# Substitutions in a nanobody against an ester cyclase

The target is an ester cyclase from Actinomycetes.

Target sequence: MLATQIHQRQWKAVEKYDWEDMRSLYHPDYIYTDNTGTQFPETDTPVAVMRHLHTAFPDVRFSYQDFHSGKADTVSVVEVVCRGTHLGPLGDIPPTGRTVVSHACHVIEVRDRLIYRERDYFDTLSILRQIGAASGR

Starting nanobody, numbered sequentially rather than by an antibody scheme: EVQLVESGGGLVQPGRSLTLSCAASGFTGESLAMGWYRQAPGKQRELVAAINDEYKAYADSVKGRFTISRDNAKNSIYLQMNSLRPEDTALYYCARQEELEDDEVKEYWGQGTQVTVSS

Modelled complex:
């Protein structure tokens, strides 16, 4: 199975809020690396992140372009646009009612037909500016 | 010209109710979210309630007492304020967000309507 096929299944599970299907995609030795370079080895991390995102942005939607495979079909890359309205708490920041548009580059590596490594690249400062970080900070 | 016009403010006794209305006119873009915000003297403007096509949100201080609603036919939003308290005294603003091209969001504000809760 190509890495892009597994990557597409991951994002379909995210869109459907199918956390059980999402959890089934991860390798036991999985590591998530966030946009600061911090690594999280727990396989529940991706679901927890998505649940927190839906709490803060209950109407969140994702737009993604073509999935690009590489490295003998073991790597998949997608560009994602995330759009939502800040209608729930985002960490310590109470809801602001403001819309956020965030651009991300999302990368997975596949081993044994499971997501073995995952990396996210996005701009936290852009998100904070869009919600009026001065009022929340 | 686009316009947001708030109405329904006034002086009321604690425990009473008011309904605020916000009528939007002149907008040609698609509305993202609309909301009620308030600013008391010496304080920062804060969200009271927000609404879009799918969801509503409320500040913790007003949950269970205030209700936001929308009437798309009248291009209006409303804030039903029950069990009013002196700390609800503020200038209440309506705000509307529209999506522009290039993923930009523009925010529009009304002039505000005063709510004063005093015994």
């Amino acid at each position: 199975m190509l890495a892009t096929q597994i990557h597409q299944r991951q994002w379909k599970a995210v869109e459907k809020y199918d956390w059980e299907d999402m959890r089934s995609l991860y390798h036991p030795d999985y590591i998530y690396t966030d946009n600061t370079g911090t690594q999280f080895p727990e396989t529940d991390t991706p679901v927890a992140v998505m649940r927190h995102l839906h709490t803060a942005f209950p109407d969140v939607r994702f737009s993604y372009q073509d999935f690009h495979s590489g490295k003998a079909d073991t790597v998949s890359v997608v560009e994602v646009v995330c759009r939502g309205t800040h209608l729930g708490p985002l960490g310590d920041i109470p809801p602001t009612g403001r819309t956020v548009v965030s651009h991300a580059c999302h990368v997975i590596e596949v081993r044994d037909r499971l997501i073995y490594r995952e990396r996210d690249y996005f701009d936290t400062l852009s998100i904070l500016r869009q919600i009026g970080a001065a009022s929340g900070r | 010209e686009v316009q947001l016009v708030e109405s329904g403010g006034g002086l009321v006794q604690p425990g009473r109710s008011l309904t605020l209305s916000c009528a939007a006119s002149g907008f040609t873009g698609e509305s993202l979210a609309m909301g009620w915000y308030r600013q008391a003297p010496g304080k920062q403007r804060e969200l009271v309630a927000a609404i879009n096509d799918e969801y509503k949100a409320y500040a913790d201080s007003v949950k269970g007492r205030f209700t936001i609603s929308r009437d798309n036919a009248k291009n209006s939003i409303y804030l039903q304020m029950n069990s009013l308290r002196p700390e609800d005294t503020a200038l209440y603003y309506c705000a509307r967000q529209e999506e522009l091209e290039d993923d930009e969001v523009k925010e529009y504000w009304g002039q505000g309507t005063q709510v004063t809760v005093s015994s």

Every structure, gain, loss and tie described here is computed, not measured.

## Mutant 1

Binder Gln97, in CDR3, lies against target Arg98 and Thr99 and hydrogen-bonds to the threonine's backbone and side chain. What does Gln97→Asn do?

Prediction: Computed binding goes down, and the starting design remains the parent. The mutant cannot be placed reliably. In this setting, an amide one carbon shorter may fail to reach its partners.

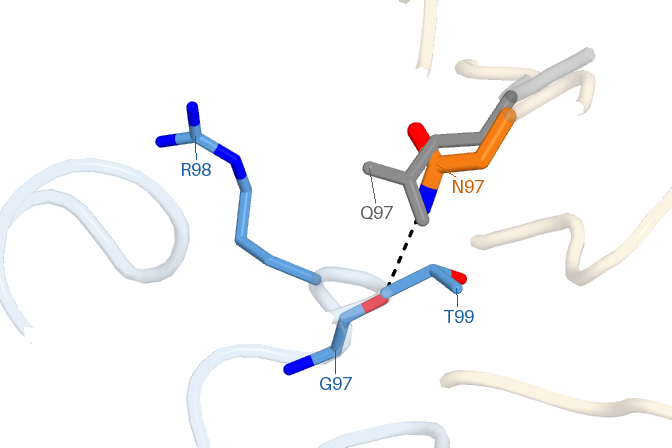
Gln97→Asn beside target Gly97, Arg98 and Thr99, with the old side chain gray, the new orange and target residues blue. Throughout, dashed lines are the polar contacts of just the one model drawn; the text counts only contacts that most of the models share.

## Mutant 2

Binder Glu54 and Asp103 form salt bridges with target Arg61 and Arg83, respectively. Binder Tyr55 covers target Pro58 and Asp59, and binder Ala57 meets target Leu87. How does Glu54→Asp/Tyr55→Ser/Ala57→Trp/Asp103→Asn fare?

Prediction: It is a poorer predicted binder and is dropped. No dependable pose emerges. Lost charge pairing or tryptophan's bulk could contribute, but the substitutions cannot be separated.

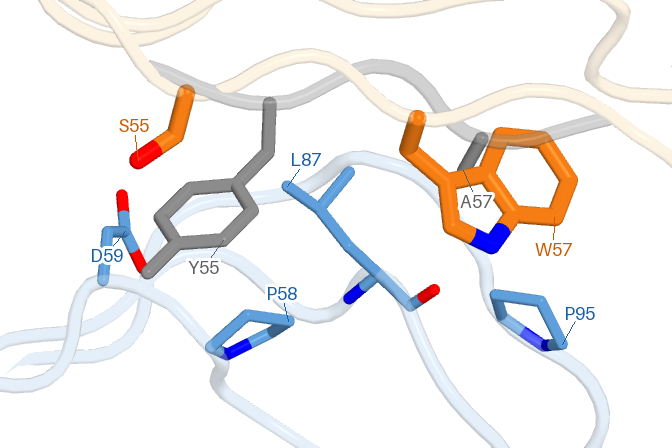
Tyr55→Ser/Ala57→Trp near target Pro58, Asp59, Leu87 and Pro95.

## Mutant 3

Binder Tyr55 rests on target Pro58 and Asp59, hydrogen-bonding to the proline's backbone, while binder Glu99 pairs with target Arg83. What follows from Tyr55→Asn/Glu99→Ile?

Prediction: Computed binding goes up sharply, and this becomes the parent. Binder Asn55 keeps only its packing against target Pro58, while Ile99 spans target Arg83, Thr99 and Val101. The binder's Ala33 and Ala57 gain packing, although its Glu54 loses a salt bridge and its Asn52 a hydrogen bond. Covering the target's strands with a branched hydrocarbon plausibly outweighs those losses, though neither substitution is tested alone.

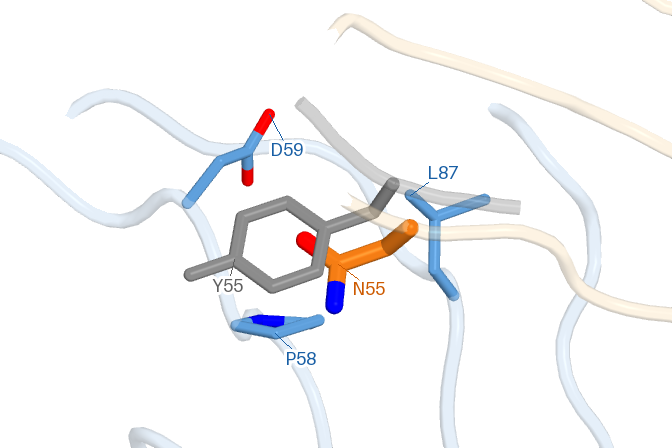
Tyr55→Asn near target Pro58, Asp59 and Leu87.

## Mutant 4

Binder Leu32, Gln97 and Val105 converge on target Thr99, and binder Ala57 sits against target Leu87 and Pro95. What is expected of Leu32→Gln/Ala57→Trp/Gln97→Asn/Val105→Leu?

Prediction: The set is expected to hurt badly, so the parent stays. The pose is uncertain, but disturbing three neighbors of one threonine while enlarging the alanine may spoil the fit.

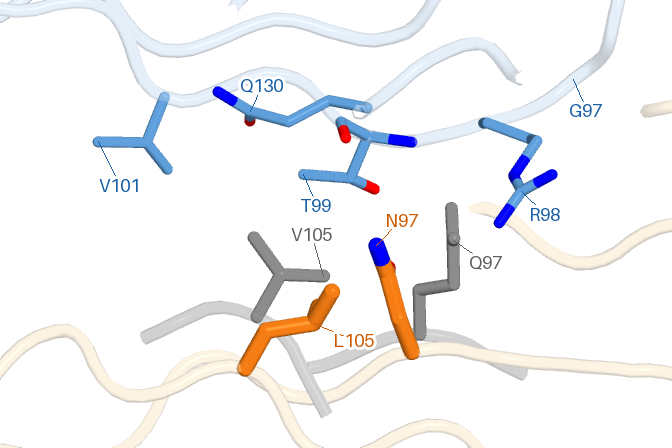
Gln97→Asn/Val105→Leu, overlaid on the parent's pose, near target Arg98, Thr99 and Val101.

## Mutant 5

Those three neighbors of target Thr99 change again, along with binder Glu107, which pairs with target Arg98. How does Leu32→Ile/Gln97→Thr/Val105→Pro/Glu107→Asp compare?

Prediction: It is far inferior by the score and is discarded. There is no trustworthy pose to inspect. Shorter polar side chains might miss their partners, and proline might distort CDR3.

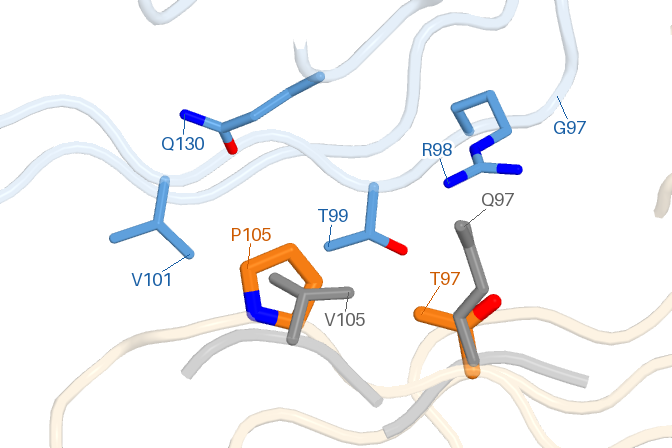
Gln97→Thr/Val105→Pro near target Arg98, Thr99 and Val101.

## Mutant 6

Binder Asn52, in CDR2, hydrogen-bonds to target Asp59. What happens with Asn52→Ala?

Prediction: The mutant is a better predicted binder and becomes the parent. The alanine nestles against target Thr85. An exposed hydrogen bond competes with water, so a snug methyl group may be worth more here.

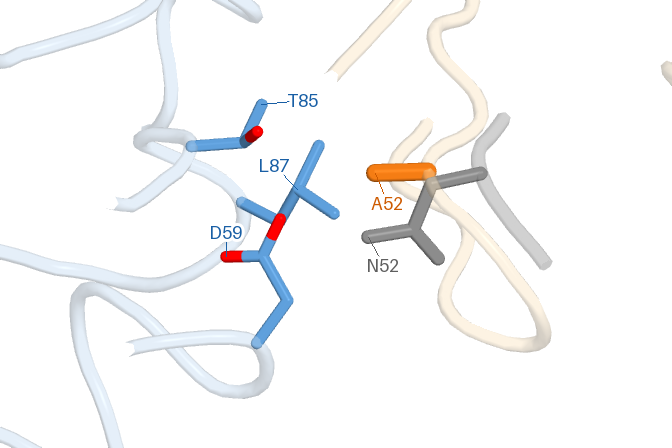
Asn52→Ala near target Asp59, Thr85 and Leu87.

## Mutant 7

Binder Val105 leans on target Thr99 and Val101. Does Val105→Thr, which swaps a methyl for a hydroxyl, matter?

Prediction: Computed binding is about unchanged, and the parent is kept. The new threonine still meets target Thr99, though binder Gln97 loses its hydrogen bonds there. Threonine's similar shape may suffice, but the contacts do not explain why those losses cost so little.

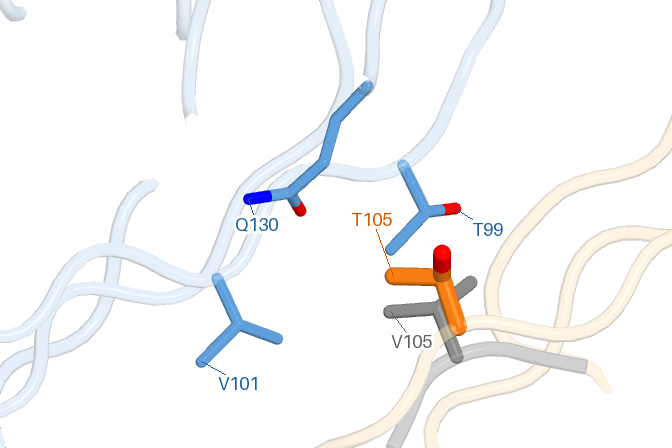
Val105→Thr near target Thr99, Val101 and Gln130.

## Mutant 8

Binder Asp103, in CDR3, forms a salt bridge with target Arg83 and contacts target Val101. What does Asp103→Ala do?

Prediction: It is expected to hurt, so aspartate stays. Alanine only grazes target Val101 and His103. Losing the negative charge opposite the arginine is the likely cost.

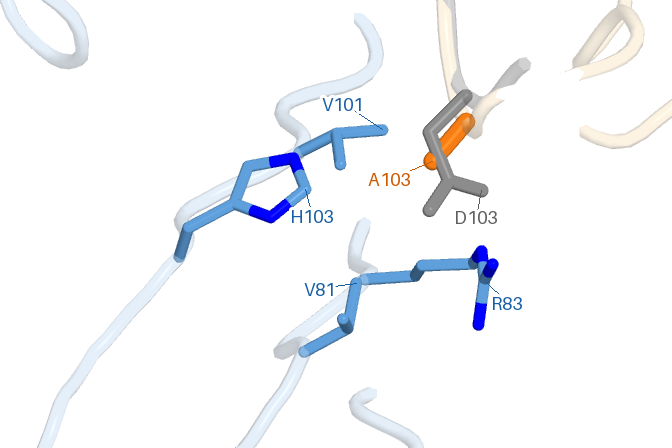
Asp103→Ala near target Arg83, Val101 and His103.

## Mutant 9

Binder Asp103 and Glu107 pair with target Arg83 and Arg98, respectively. How does Asp103→Ser/Glu107→Tyr fare?

Prediction: Computed binding goes down steeply, and the parent stands. Each new side chain merely brushes its arginine and nearby target residues. Removing both salt bridges probably outweighs a new hydrogen bond from binder Tyr37 to the backbone of target Gly97.

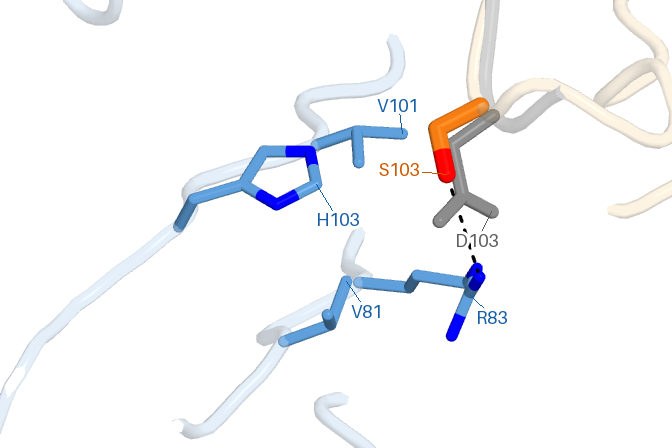
Asp103→Ser near target Arg83, Val101 and His103.

## Mutant 10

Binder Leu32 contacts target Arg83, Gly84 and Thr99, while binder Ala50 skims target Leu87 and Gly97. Binder Ala52 meets target Thr85, and binder Val105 meets target Thr99 and Val101. What comes of Leu32→Phe/Ala50→Phe/Ala52→Ser/Val105→Leu?

Prediction: This is a much poorer predicted binder and is not kept. Its placement is unresolved, but three larger side chains may crowd the interface.

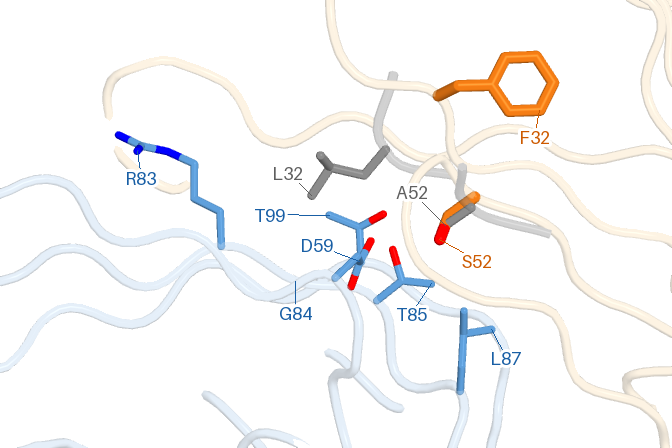
Leu32→Phe/Ala52→Ser, overlaid on the parent's pose, near target Arg83, Gly84, Thr85 and Thr99.

## Mutant 11

Binder Gly29 and Glu30 have no lasting target contact, and binder Lys56 scarcely reaches target Leu87. Binder Gln97 hydrogen-bonds to target Gly97 and Thr99. What does Gly29→Val/Glu30→Ser/Lys56→Ile/Gln97→Asn do?

Prediction: It is roughly level by the score, so the parent remains. The first three new residues make no steady contact. Binder Asn97 keeps a hydrogen bond to target Thr99 but loses the backbone bonds. New contacts from the binder's framework residues Tyr37 and Leu47 may compensate, suggesting that asparagine's effect depends on its surroundings.

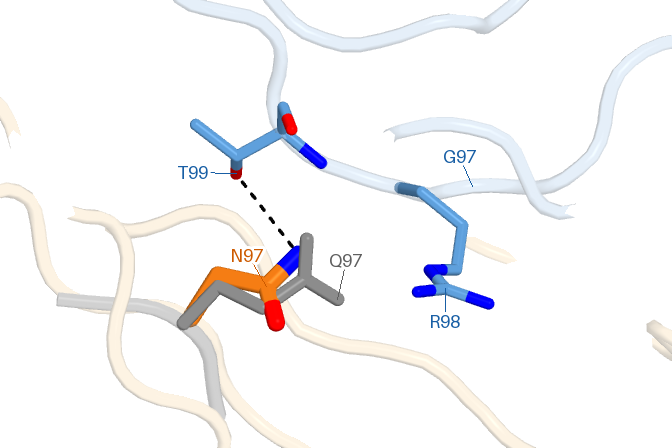
Gln97→Asn near target Gly97, Arg98 and Thr99.

## Mutant 12

Binder Lys56 grazes target Leu87, and binder Ala57 fits against that leucine and target Pro95. What is expected of Lys56→Asp/Ala57→Arg?

Prediction: The pair is expected to hurt greatly and is dropped. Aspartate finds no stable partner, and arginine retains only target Leu87. A long, charged side chain may suit this nonpolar patch poorly, though the neighboring charge reversal could also matter.

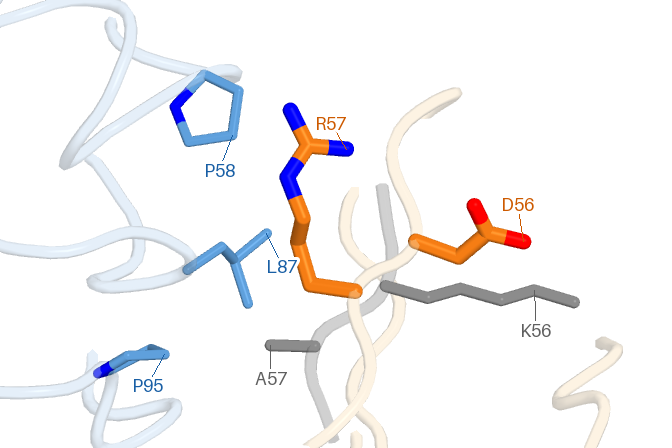
Lys56→Asp/Ala57→Arg near target Pro58, Leu87 and Pro95.

## Mutant 13

Binder Leu32, Gln97 and Val105 surround target Thr99, while binder Asn55 touches target Pro58. How does Leu32→Tyr/Asn55→Tyr/Gln97→Asn/Val105→Thr compare?

Prediction: It is superior by the score and becomes the parent. Binder Tyr32 has no steady contact, while the restored Tyr55 covers target Pro58 and Asp59. Binder Asn97 bonds to the backbone of target Gly97 and rests on target Thr99, and binder Thr105 meets target Val100. New hydrogen bonds join binder Ser31 to target Arg61, and the backbone of binder Glu98 to target Thr99. Since neither Gln97→Asn nor Val105→Thr helps alone in earlier parents, the gain may reflect a joint rearrangement.

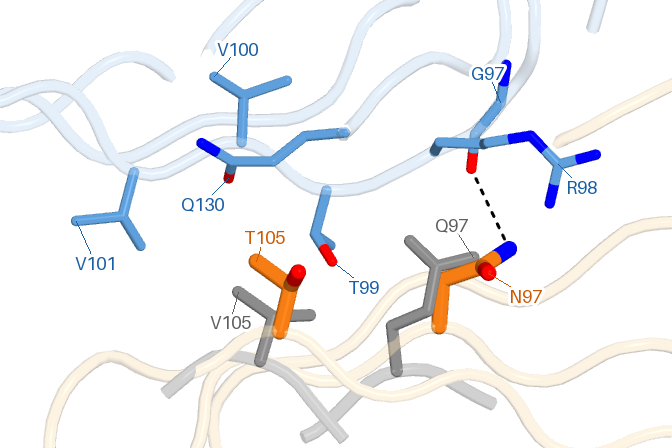
Gln97→Asn/Val105→Thr near target Gly97, Thr99, Val100 and Val101.

## Mutant 14

Binder Ala33, in CDR1, touches target Thr85, and binder Ala57 touches target Leu87 and Pro95. What follows from Ala33→Ser/Ala57→Arg?

Prediction: Computed binding goes down, so both alanines stay. The replacements keep those contacts, and binder Tyr32 now reaches target Arg83 and Gly84. However, the binder loses its Ser31 and Glu98 hydrogen bonds and its Thr105 packing. The larger side chains may nudge the loops out of position.

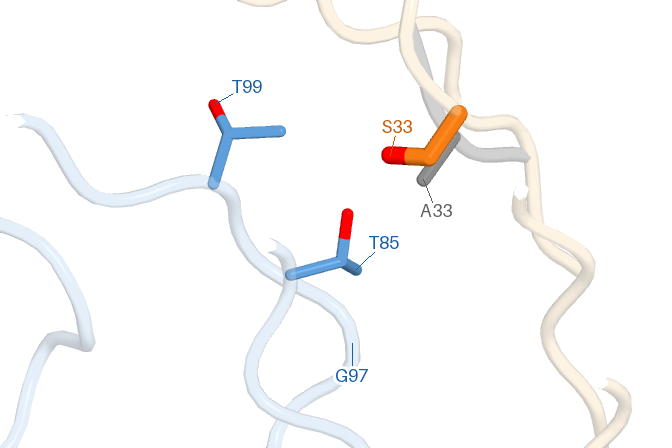
Ala33→Ser near target Thr85, Gly97 and Thr99.

## Mutant 15

Binder Asn97 engages target Gly97 and Thr99, while binder Thr105 lies on target Val100. What does Asn97→Gly/Thr105→Pro do?

Prediction: The result is a poorer predicted binder, and the parent holds. Glycine hardly reaches target Thr99, proline contacts target Val101, and the binder's Ser31 and Glu98 hydrogen bonds disappear. Both substitutions alter backbone flexibility, which may reshape CDR3.

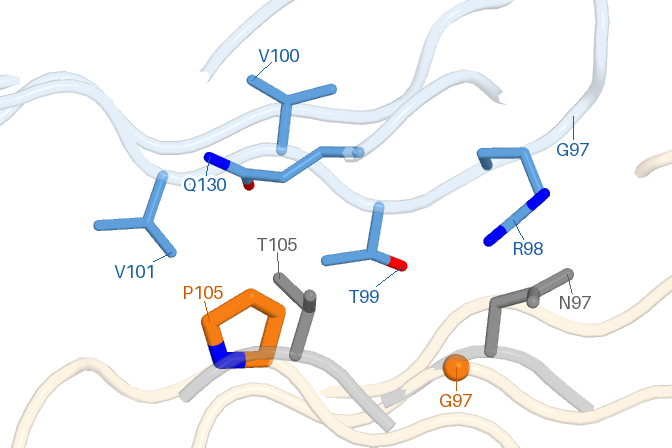
Asn97→Gly/Thr105→Pro near target Gly97, Thr99, Val100 and Val101.

## Mutant 16

Binder Ala33 meets target Thr85, and binder Asp53 sits near the like-charged target Asp59. Binder Ala57 contacts target Leu87 and Pro95, and binder Asn97 bonds to target Gly97. How does Ala33→His/Asp53→Arg/Ala57→Phe/Asn97→His fare?

Prediction: By the score it is far inferior, and it is set aside. Binder His33 bonds to target Thr85, and the phenylalanine keeps alanine's partners. Binder Arg53 bonds to the backbone of target Asp59 but approaches target Arg61, while binder His97 lacks asparagine's backbone bond. Trading one repulsion for another while adding three rings may outweigh the new bonds.

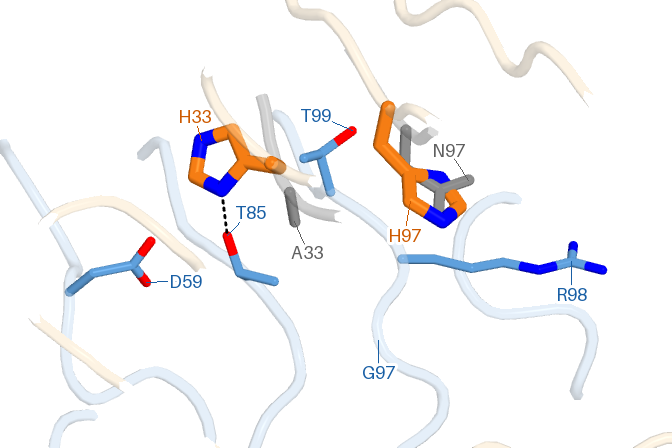
Ala33→His/Asn97→His near target Thr85, Gly97, Arg98 and Thr99.

## Mutant 17

Binder Tyr55 lies across target Pro58 and Asp59. What happens with Tyr55→Asp?

Prediction: Computed binding goes down sharply, so tyrosine stays. The pose shifts, and the new aspartate contacts only target Pro58. Repulsion from target Asp59 is a likely cause, since the similarly sized but neutral asparagine is tolerated in earlier parents.

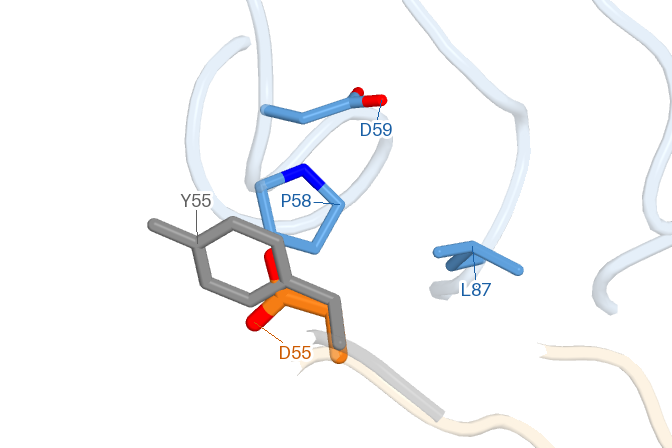
Tyr55→Asp near target Pro58, Asp59 and Leu87.

## Mutant 18

Binder Asn97 hydrogen-bonds to the backbone of target Gly97 and rests against target Thr99. What does Asn97→Gly do alone?

Prediction: It is expected to hurt, and the parent is retained. Glycine only brushes target Thr99, and the binder's Ser31 and Glu98 hydrogen bonds vanish despite added packing elsewhere. The amide probably both grips the target and helps position the loops.

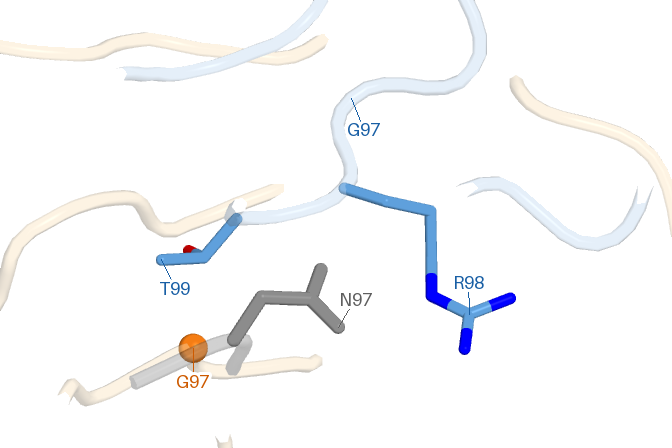
Asn97→Gly near target Gly97, Arg98 and Thr99.

## What the target wants

The best design is mutant 13, a far better predicted binder than the start, with a confidently modelled interface. It carries Leu32→Tyr/Asn52→Ala/Gln97→Asn/Glu99→Ile/Val105→Thr.

Final sequence: EVQLVESGGGLVQPGRSLTLSCAASGFTGESYAMGWYRQAPGKQRELVAAIADEYKAYADSVKGRFTISRDNAKNSIYLQMNSLRPEDTALYYCARNEILEDDETKEYWGQGTQVTVSS

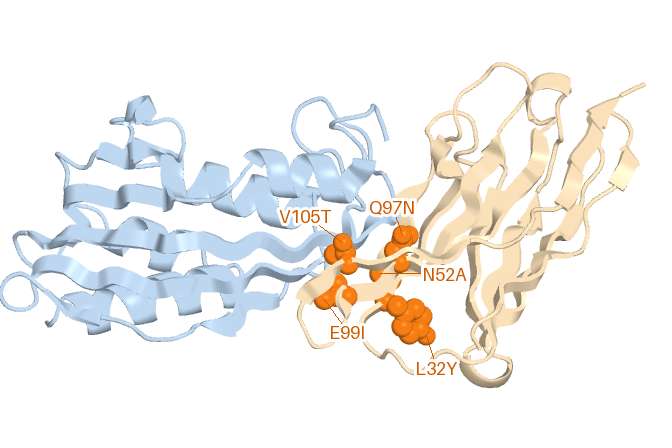
The final complex, with the target pale blue, the binder pale orange and side chains differing from the start as orange spheres.

The predictions favor a CDR3 that covers the strands around target Thr99. Binder position 99 appears to suit nonpolar isoleucine, although that substitution is never isolated. Acidic residues are favored at binder positions 103 and 107, facing target Arg83 and Arg98. Binder position 97 does best with an amide, glutamine or asparagine depending on context, and 105 accepts valine or threonine.

Elsewhere on the binder, the predictions favor small alanines at 33, 52 and 57, against target Thr85, Leu87 and Pro95, and neutral tyrosine or asparagine at 55. Binder Tyr37 and Leu47, never varied, contact the target's Pro95–Thr96 loop.

The predictions argue against aspartate at binder position 55, glycine at 97 and removing the acids at 103 and 107. Every mutant with a bulky residue at 57 or proline at 105 also has lower computed binding, though always alongside other substitutions.